Q: Which surface of the target does the binder cover? The target is an archaeal Roadblock/LAMTOR2 domain-containing protein, and the binder is a nanobody.

Target: MSELSAVKSALDRIEAMEHVTDAALISRGGMFVMGSTPAEAHRETFSAMCAIILGAGQTVTADMRDRMERVKVMMGEKDLILMGAGPKYLVAVTSDSGVDEDKLDLEARDLTDRIESVL

Starting nanobody: QVQLQESGGGLVQPGGSLRLSCAASGLTDNINFLGWFRQAPGKEREFVAMIGLSGDLTDYADSVKGRFTISRDNGKNTVYLQMDSLKPEDTAVYYCAAIDPRYEDLTSPEAVASWGQGTQVTVSS

Co-folded model of the target and the binder:
């Protein structure tokens, strides 16, 4: 399996988790890389805004001299969960409230490890 | 419609270097990777290298790791393949490829949405 195919496979595992509807790999510059975005969202806008939200969280937590683990935006029917995936990427997950967040953390770390192995 | 224009092929001695270029236009939202495949006479097209257009993710075939470097222009859809330490086994037609990351195996020709016309690289003494 190629190294980038392994990155895609790791992202697909996140997308296949129970309660997850979408999982997208996005550059911190706000550009969509691969995966899926919510059908009701414009992909370009969604990707750009996720990067802005994560960046704002990073700035606030760094100012508080702490490390950001993730940002969770809770909506009426879904949650948007944003996690860093190394210094250049993030992963954006849409899910319902039943998602196993501990398992999600483990899968996001695996995705990050695979991304870093191809850099 | 996707258009891919390659340049830079040629004849070189073993141990030499060449730099291939590919300019892409008309890419769709789902086509975020550009790369190179090659085809030697009598063989199937095989993956060489690819790079993500939204970042710096790269991948290489094992046979070229450490010798070839893929890169891109910042903000443009032009990619380069720097080929160093060339061997006779690298002789092939090199094709620029627009790669669809929705496919399971990104190194398969099936993942290629559009091909360039190819440029010949010949490594011979």
């Amino acid at each position: 399996m190629s190294e980038l195919s392994a990155v895609k496979s790791a992202l697909d595992r996140i997308e296949a988790m129970e309660h997850v509807t979408d999982a997208a790999l996005i550059s911190r510059g706000g550009m969509f890389v691969m995966g899926s975005t919510p059908a009701e969202a414009h992909r370009e806008t969604f990707s750009a805004m996720c990067a802005i939200i994560l960046g704002a969280g990073q700035t606030v937590t760094a100012d508080m001299r702490d490390r950001m683990e993730r940002v969770k935006v809770m909506m009426g029917e879904k949650d948007l969960i944003l996690m860093g995936a190394g210094p250049k990427y993030l992963v954006a997950v849409t899910s319902d409230s039943g998602v196993d967040e501990d398992k999600l953390d483990l899968e996001a770390r695996d995705l990050t490890d695979r991304i870093e192995s191809v850099l | 419609q996707v258009q891919l224009q390659e340049s830079g092929g040629g004849l070189v001695q073993p141990g030499g270097s060449l730099r291939l270029s590919c300019a892409a236009s008309g890419l769709t939202d789902n086509i975020n990777f550009l790369g190179w495949f090659r085809q030697a006479p009598g063989k199937e097209r095989e993956f060489v290298a690819m790079i993500g257009l939204s970042g710096d993710l790269t991948d290489y075939a094992d046979s070229v790791k450490g010798r070839f470097t893929i890169s891109r222009d910042n903000g443009k859809n032009t990619v380069y393949l720097q080929m160093d330490s060339l061997k006779p086994e690298d002789t092939a037609v090199y094709y620029c490829a627009a790669i669809d990351p929705r496919y399971e195996d990104l190194t398969s020709p099936e993942a290629v949405a559009s091909w360039g016309q190819g440029t010949q690289v010949t490594v011979s003494s």

A: It covers the target's N-terminal residues S2 to S5 and the loop from M31 to M34, reaching R43, K88 and Y89 nearby. Numbering runs sequentially along each chain, without an antibody scheme. All structures and binding effects here are computed, not measured.

Q: The first design changes the binder's D to I at position 59, P to E at position 101 and E to H at position 104. What do the old residues touch?

A: D59, in CDR2, hydrogen-bonds to target S2 and the backbone of E3 and L4. In CDR3, P101 rests on target M34, and E104 grazes target S5 and K8. The result is a large predicted loss, with no reliable pose. Isoleucine cannot make aspartate's hydrogen bonds, which may contribute.

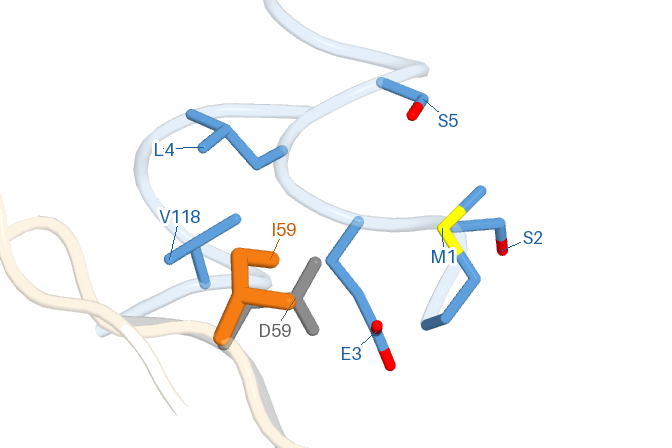
D to I at position 59 near target S2, E3 and L4, with the old side chain gray, the new one orange and target residues blue. Each close-up shows one of several predicted models, with close polar atoms joined by dashes; the text follows the consensus of the predictions, so the two can differ.

Q: What about F to W at position 33, S to W at position 54 and D to I at position 56?

A: F33, in CDR1, lies against target L4, V33 and M34. In CDR2, S54 meets target M31 and hydrogen-bonds to the F32 backbone, while D56 forms a salt bridge with target K88. This is expected to be a much weaker binder, and its placement is uncertain. Crowding by the tryptophans and the lost charge are both plausible causes.

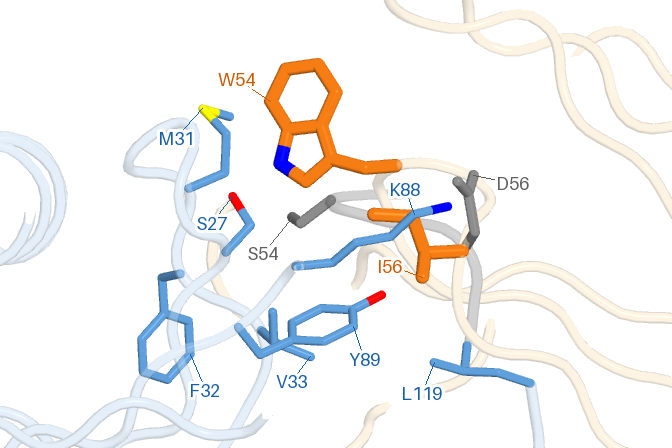
S to W at position 54 and D to I at position 56, overlaid on the incumbent's pose near target M31, F32 and K88.

Q: And N to Q at position 32, F to W at position 33 and D to Y at position 56?

A: N32 hydrogen-bonds to the backbone of target F32 and V33, beside F33's hydrophobic contacts; D56 pairs with target K88. The combination is computed to be highly unfavorable, without a dependable pose. All three side chains grow, perhaps beyond the available room.

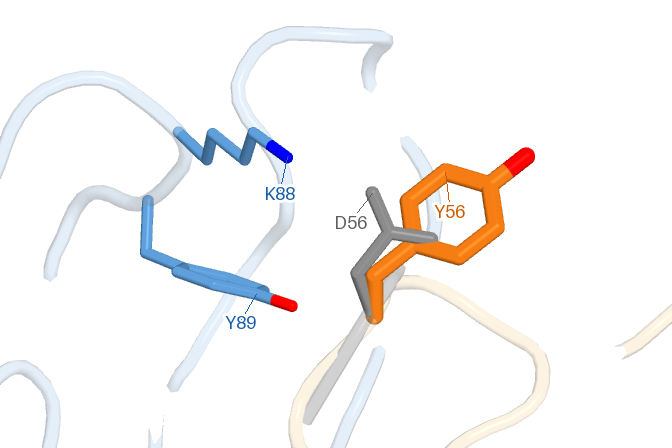
D to Y at position 56, overlaid on the incumbent's pose near target K88 and Y89.

Q: What does D to S at position 59 do alone?

A: D59 bonds to the target's N-terminal residues, despite lying near the like charge of E3. The substitution is expected to reduce affinity sharply, and no convincing pose emerges. Serine is polar but shorter, so aspartate's reach and hydrogen bonds probably outweigh that repulsion.

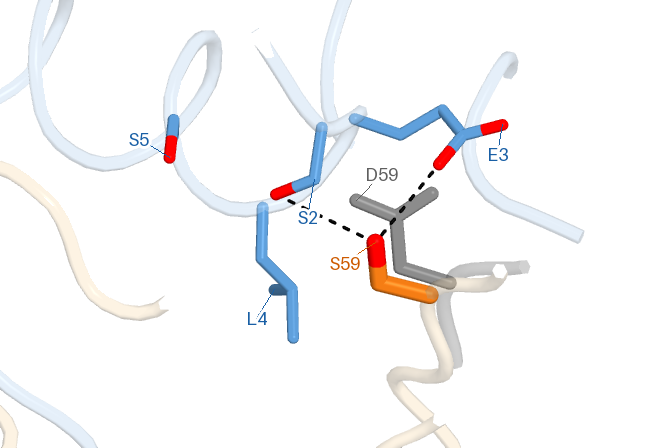
D to S at position 59 near target S2, E3, L4 and S5.

Q: How about L to A at position 57, D to I at position 59 and Y to T at position 103?

A: L57 nestles against target L4 and Y89, D59 holds the target's N-terminus, and Y103 brushes target K8. A large loss is predicted, with the pose unresolved. Removing D59 could suffice, so this says little about the other two.

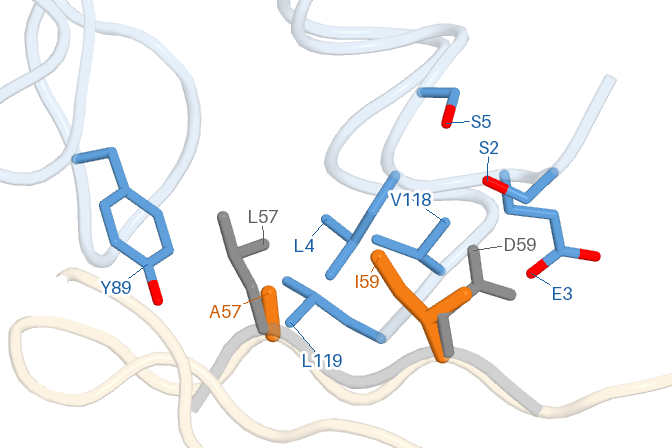
L to A at position 57 and D to I at position 59, overlaid on the incumbent's pose near target E3, L4 and Y89.

Q: What follows from P to T at position 101?

A: P101 sits against target M34. The substitution brings a large predicted gain, and this design becomes the incumbent. T101 only lightly touches target K8, V33 and M34, so the contacts don't explain it. Releasing proline's backbone constraint may let CDR3 settle better.

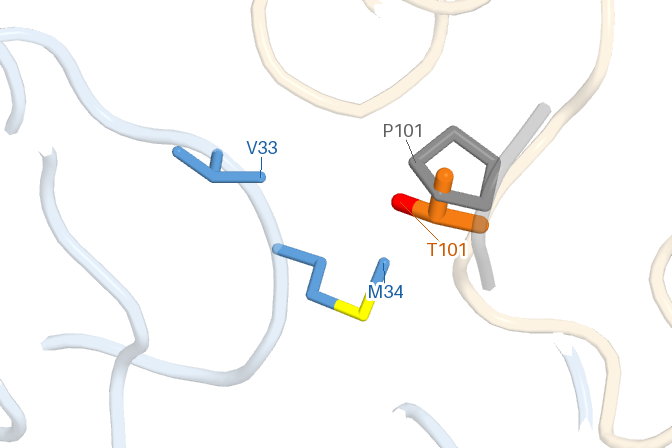
P to T at position 101 near target V33 and M34.

Q: With T101 carried forward, what of L to W at position 57 and Y to G at position 103?

A: L57 now fits among target L4, Y89, V118 and L119, while Y103 skims target K8. Affinity is expected to fall steeply, and no pose is trustworthy. Tryptophan may overfill that hydrophobic site, or glycine may loosen CDR3.

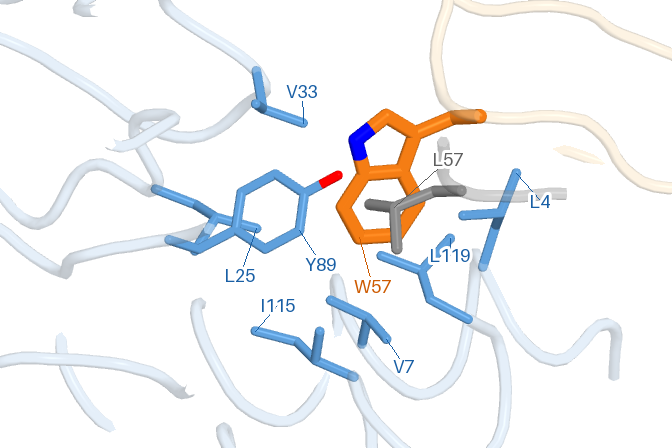
L to W at position 57 near target L4, Y89, I115 and L119.

Q: And D to Y at position 56 with L to F at position 106?

A: D56 pairs with target K88. L106, in CDR3, leans on target L4 and bonds through its backbone to S5. The pair is computed to be strongly unfavorable, leaving the placement uncertain. Either ring might fit poorly, and tyrosine also forfeits the salt bridge.

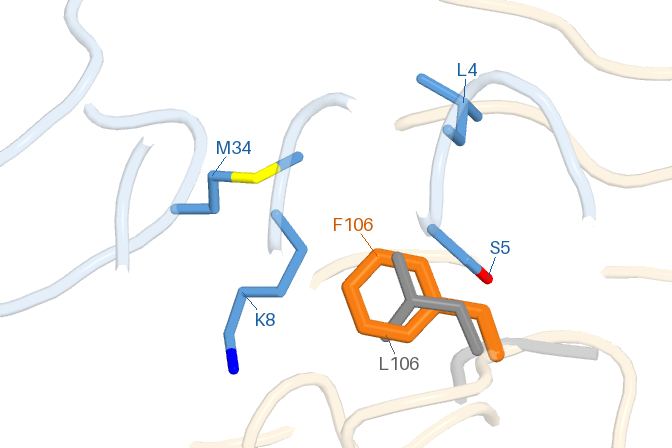
L to F at position 106 near target L4, S5, K8 and M34.

Q: Consider F to D at position 33, L to P at position 57 and D to H at position 59.

A: All three old residues contact target L4, and D59 adds its hydrogen bonds. A far weaker binder is expected, with no credible pose. Putting charge on a hydrophobic patch, constraining CDR2 and replacing D59 could each be responsible.

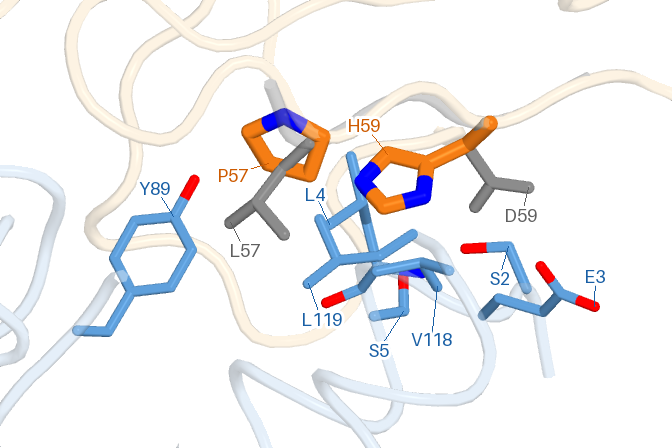
L to P at position 57 and D to H at position 59, overlaid on the incumbent's pose near target E3, L4 and Y89.

Q: What about N to R at position 32, G to A at position 52 and R to K at position 102?

A: N32 bonds to the backbone of target F32 and V33, G52 has no steady contact, and R102 grazes target K8. Together the substitutions are expected to enhance affinity, making this the incumbent.

R32 keeps those bonds and adds contact with target F32 and M34, though it nears the like-charged R43. A52 brushes target V33, and K102 still grazes K8. Binder D29 takes over from N30 in bonding to target R43, D56 gains a bond to target Y89, and F33 loses contact with target V33. Arginine's long side chain may help by covering more surface, but its share isn't isolated.

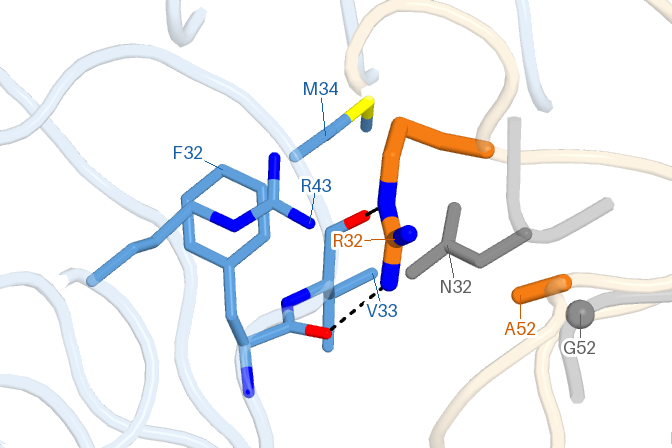
N to R at position 32 and G to A at position 52 near target F32, V33, M34 and R43.

Q: Keeping those three, how does D to Q at position 56 fare?

A: D56 has its salt bridge to target K88, plus side-chain and backbone hydrogen bonds to Y89. The outcome is a predicted loss. Q56 retains only the backbone bond, suggesting that a short, acidic side chain suits this spot better.

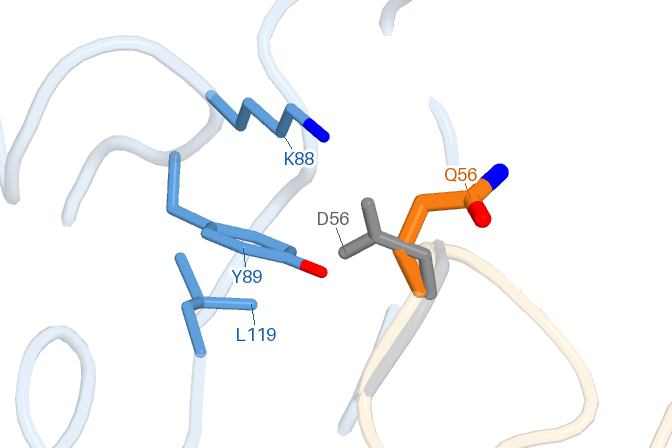
D to Q at position 56 near target K88, Y89 and L119.

Q: And S to G at position 54, D to S at position 56 and L to P at position 106?

A: S54 contacts target M31, F32 and V33; D56 holds target K88 and Y89; L106 lies along target L4, S5 and K8. This is computed to be very unfavorable. G54 makes only faint contact, S56 keeps just its backbone bond, and P106 touches only S5, losing the hydrogen bond, which proline cannot donate. Binder R32 and T101 also lose contact with target M34. The losses probably add up.

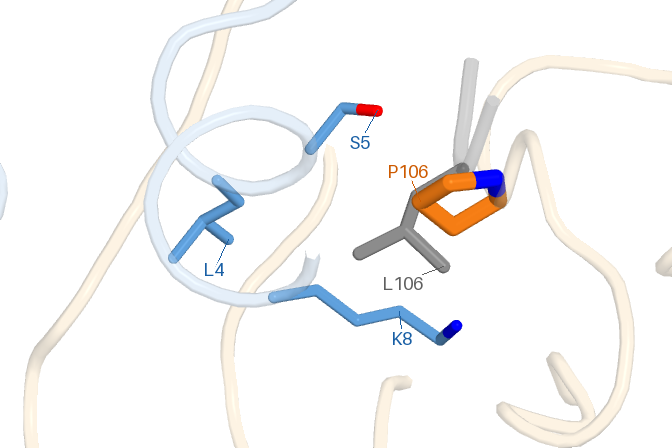
L to P at position 106 near target L4, S5 and K8.

Q: What does L to M at position 34 of the binder do?

A: L34 has no steady target contact. The substitution is expected to reduce affinity. Methionine makes no steady contact either, but binder T101 loses its hold on target M34, hinting at an indirect shift in the loops.

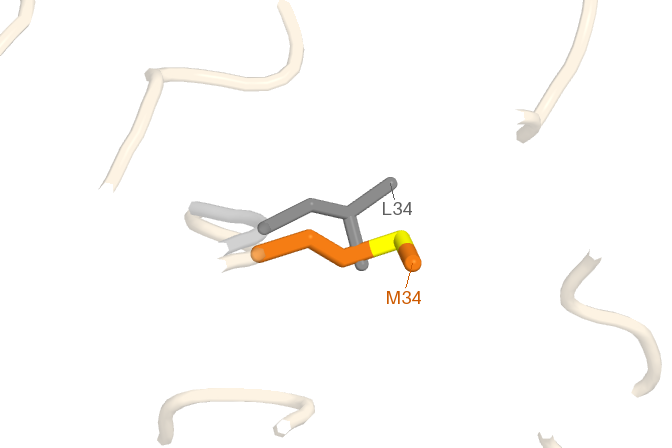
L to M at position 34, with no target residue close enough to draw.

Q: How about S to G at position 54 with D to G at position 100?

A: S54 rests on target M31 and V33 and bonds to the F32 backbone; D100 has no steady contact. This design is expected to be a stronger binder and becomes the incumbent. G54 only skims that target loop, and G100 makes no steady contact. Elsewhere, binder L57 gains contact with target V118, T101 with target K8, and D105 hydrogen-bonds to target S5. Added flexibility may let the loops seat better, though neither glycine can be credited alone.

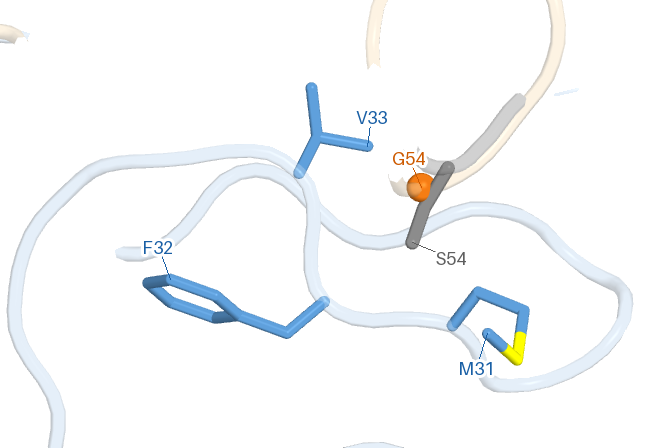
S to G at position 54 near target M31, F32 and V33.

Q: With both glycines kept, what of F to Y at position 33, G to T at position 55 and D to N at position 59?

A: F33 lies on target L4 and M34, G55 brushes target S27, M31 and Y89, and D59 bonds to the target's N-terminus. The predicted loss is large, with no reliable pose. Even asparagine may be a poor stand-in for D59, though the added bulk at 33 or 55 could also matter.

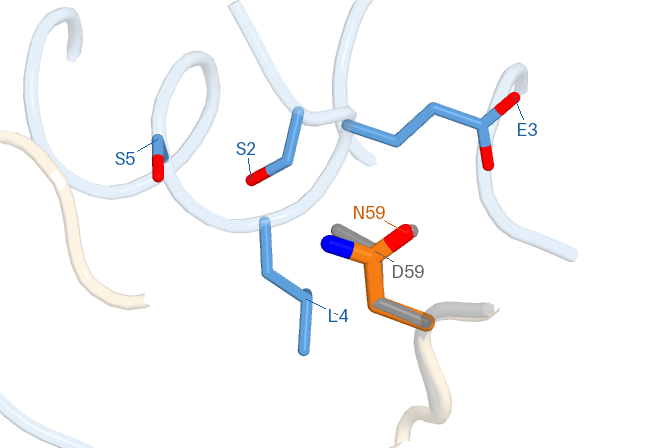
D to N at position 59, overlaid on the incumbent's pose near target S2, E3, L4 and S5.

Q: And N to D at position 30, L to M at position 34 and G to D at position 100?

A: None of the old residues steadily touches the target. The set is computed to be unfavorable. The replacements make no steady contact either, but binder L57 loses a backbone hydrogen bond to target Y89. The effect seems indirect, and methionine at 34 already gives a predicted loss alone.

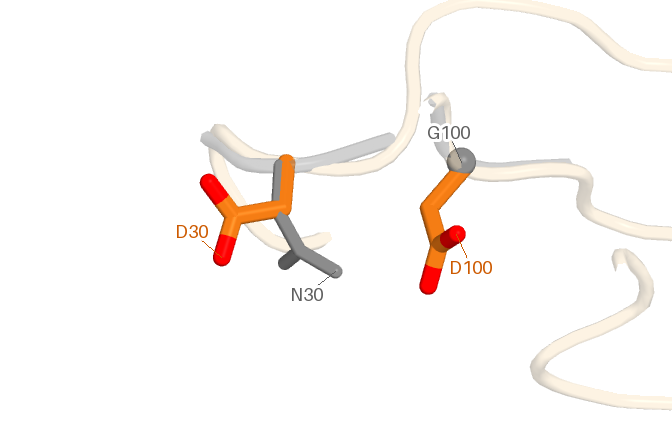
N to D at position 30 and G to D at position 100, with no target residue close enough to draw.

Q: Which design is best overall?

A: The incumbent carrying R32, A52, G54, G100, T101 and K102. It has a confidently modelled interface and is expected to be a much stronger binder than the start.

Its sequence: QVQLQESGGGLVQPGGSLRLSCAASGLTDNIRFLGWFRQAPGKEREFVAMIALGGDLTDYADSVKGRFTISRDNGKNTVYLQMDSLKPEDTAVYYCAAIGTKYEDLTSPEAVASWGQGTQVTVSS

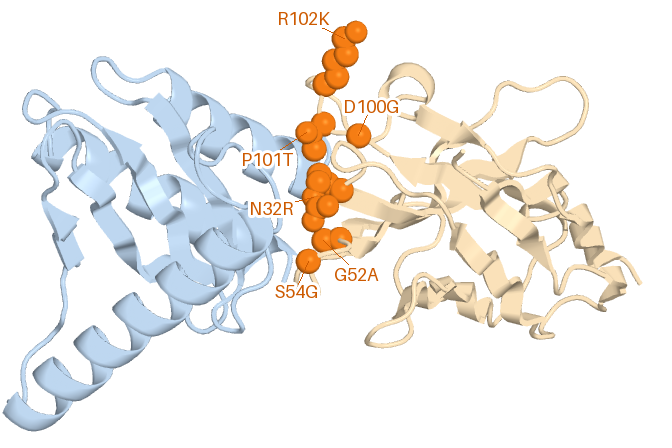
The final complex, with the target pale blue, the binder pale orange and side chains that differ from the start as orange spheres.

Q: What does this target want from a binder?

A: The predictions favor hydrophobic side chains around target L4, supplied by binder F33, M50, L57 and L106. They favor aspartate at 59 to hydrogen-bond with the target's N-terminus, and threonine over proline at 101, against target K8 and M34. Around these, binder R32 bonds to the backbone of target F32 and V33, while binder D29 pairs with target R43 and binder K65 with target E3. Aspartate is preferred over glutamine at 56, although the best design shows only its backbone bond to target Y89.

The predictions argue against replacing D59 or putting methionine at binder position 34. Larger aromatics at 33, 56, 57 or 106 and proline at 57 or 106 also look risky, though that evidence comes only from combined substitutions.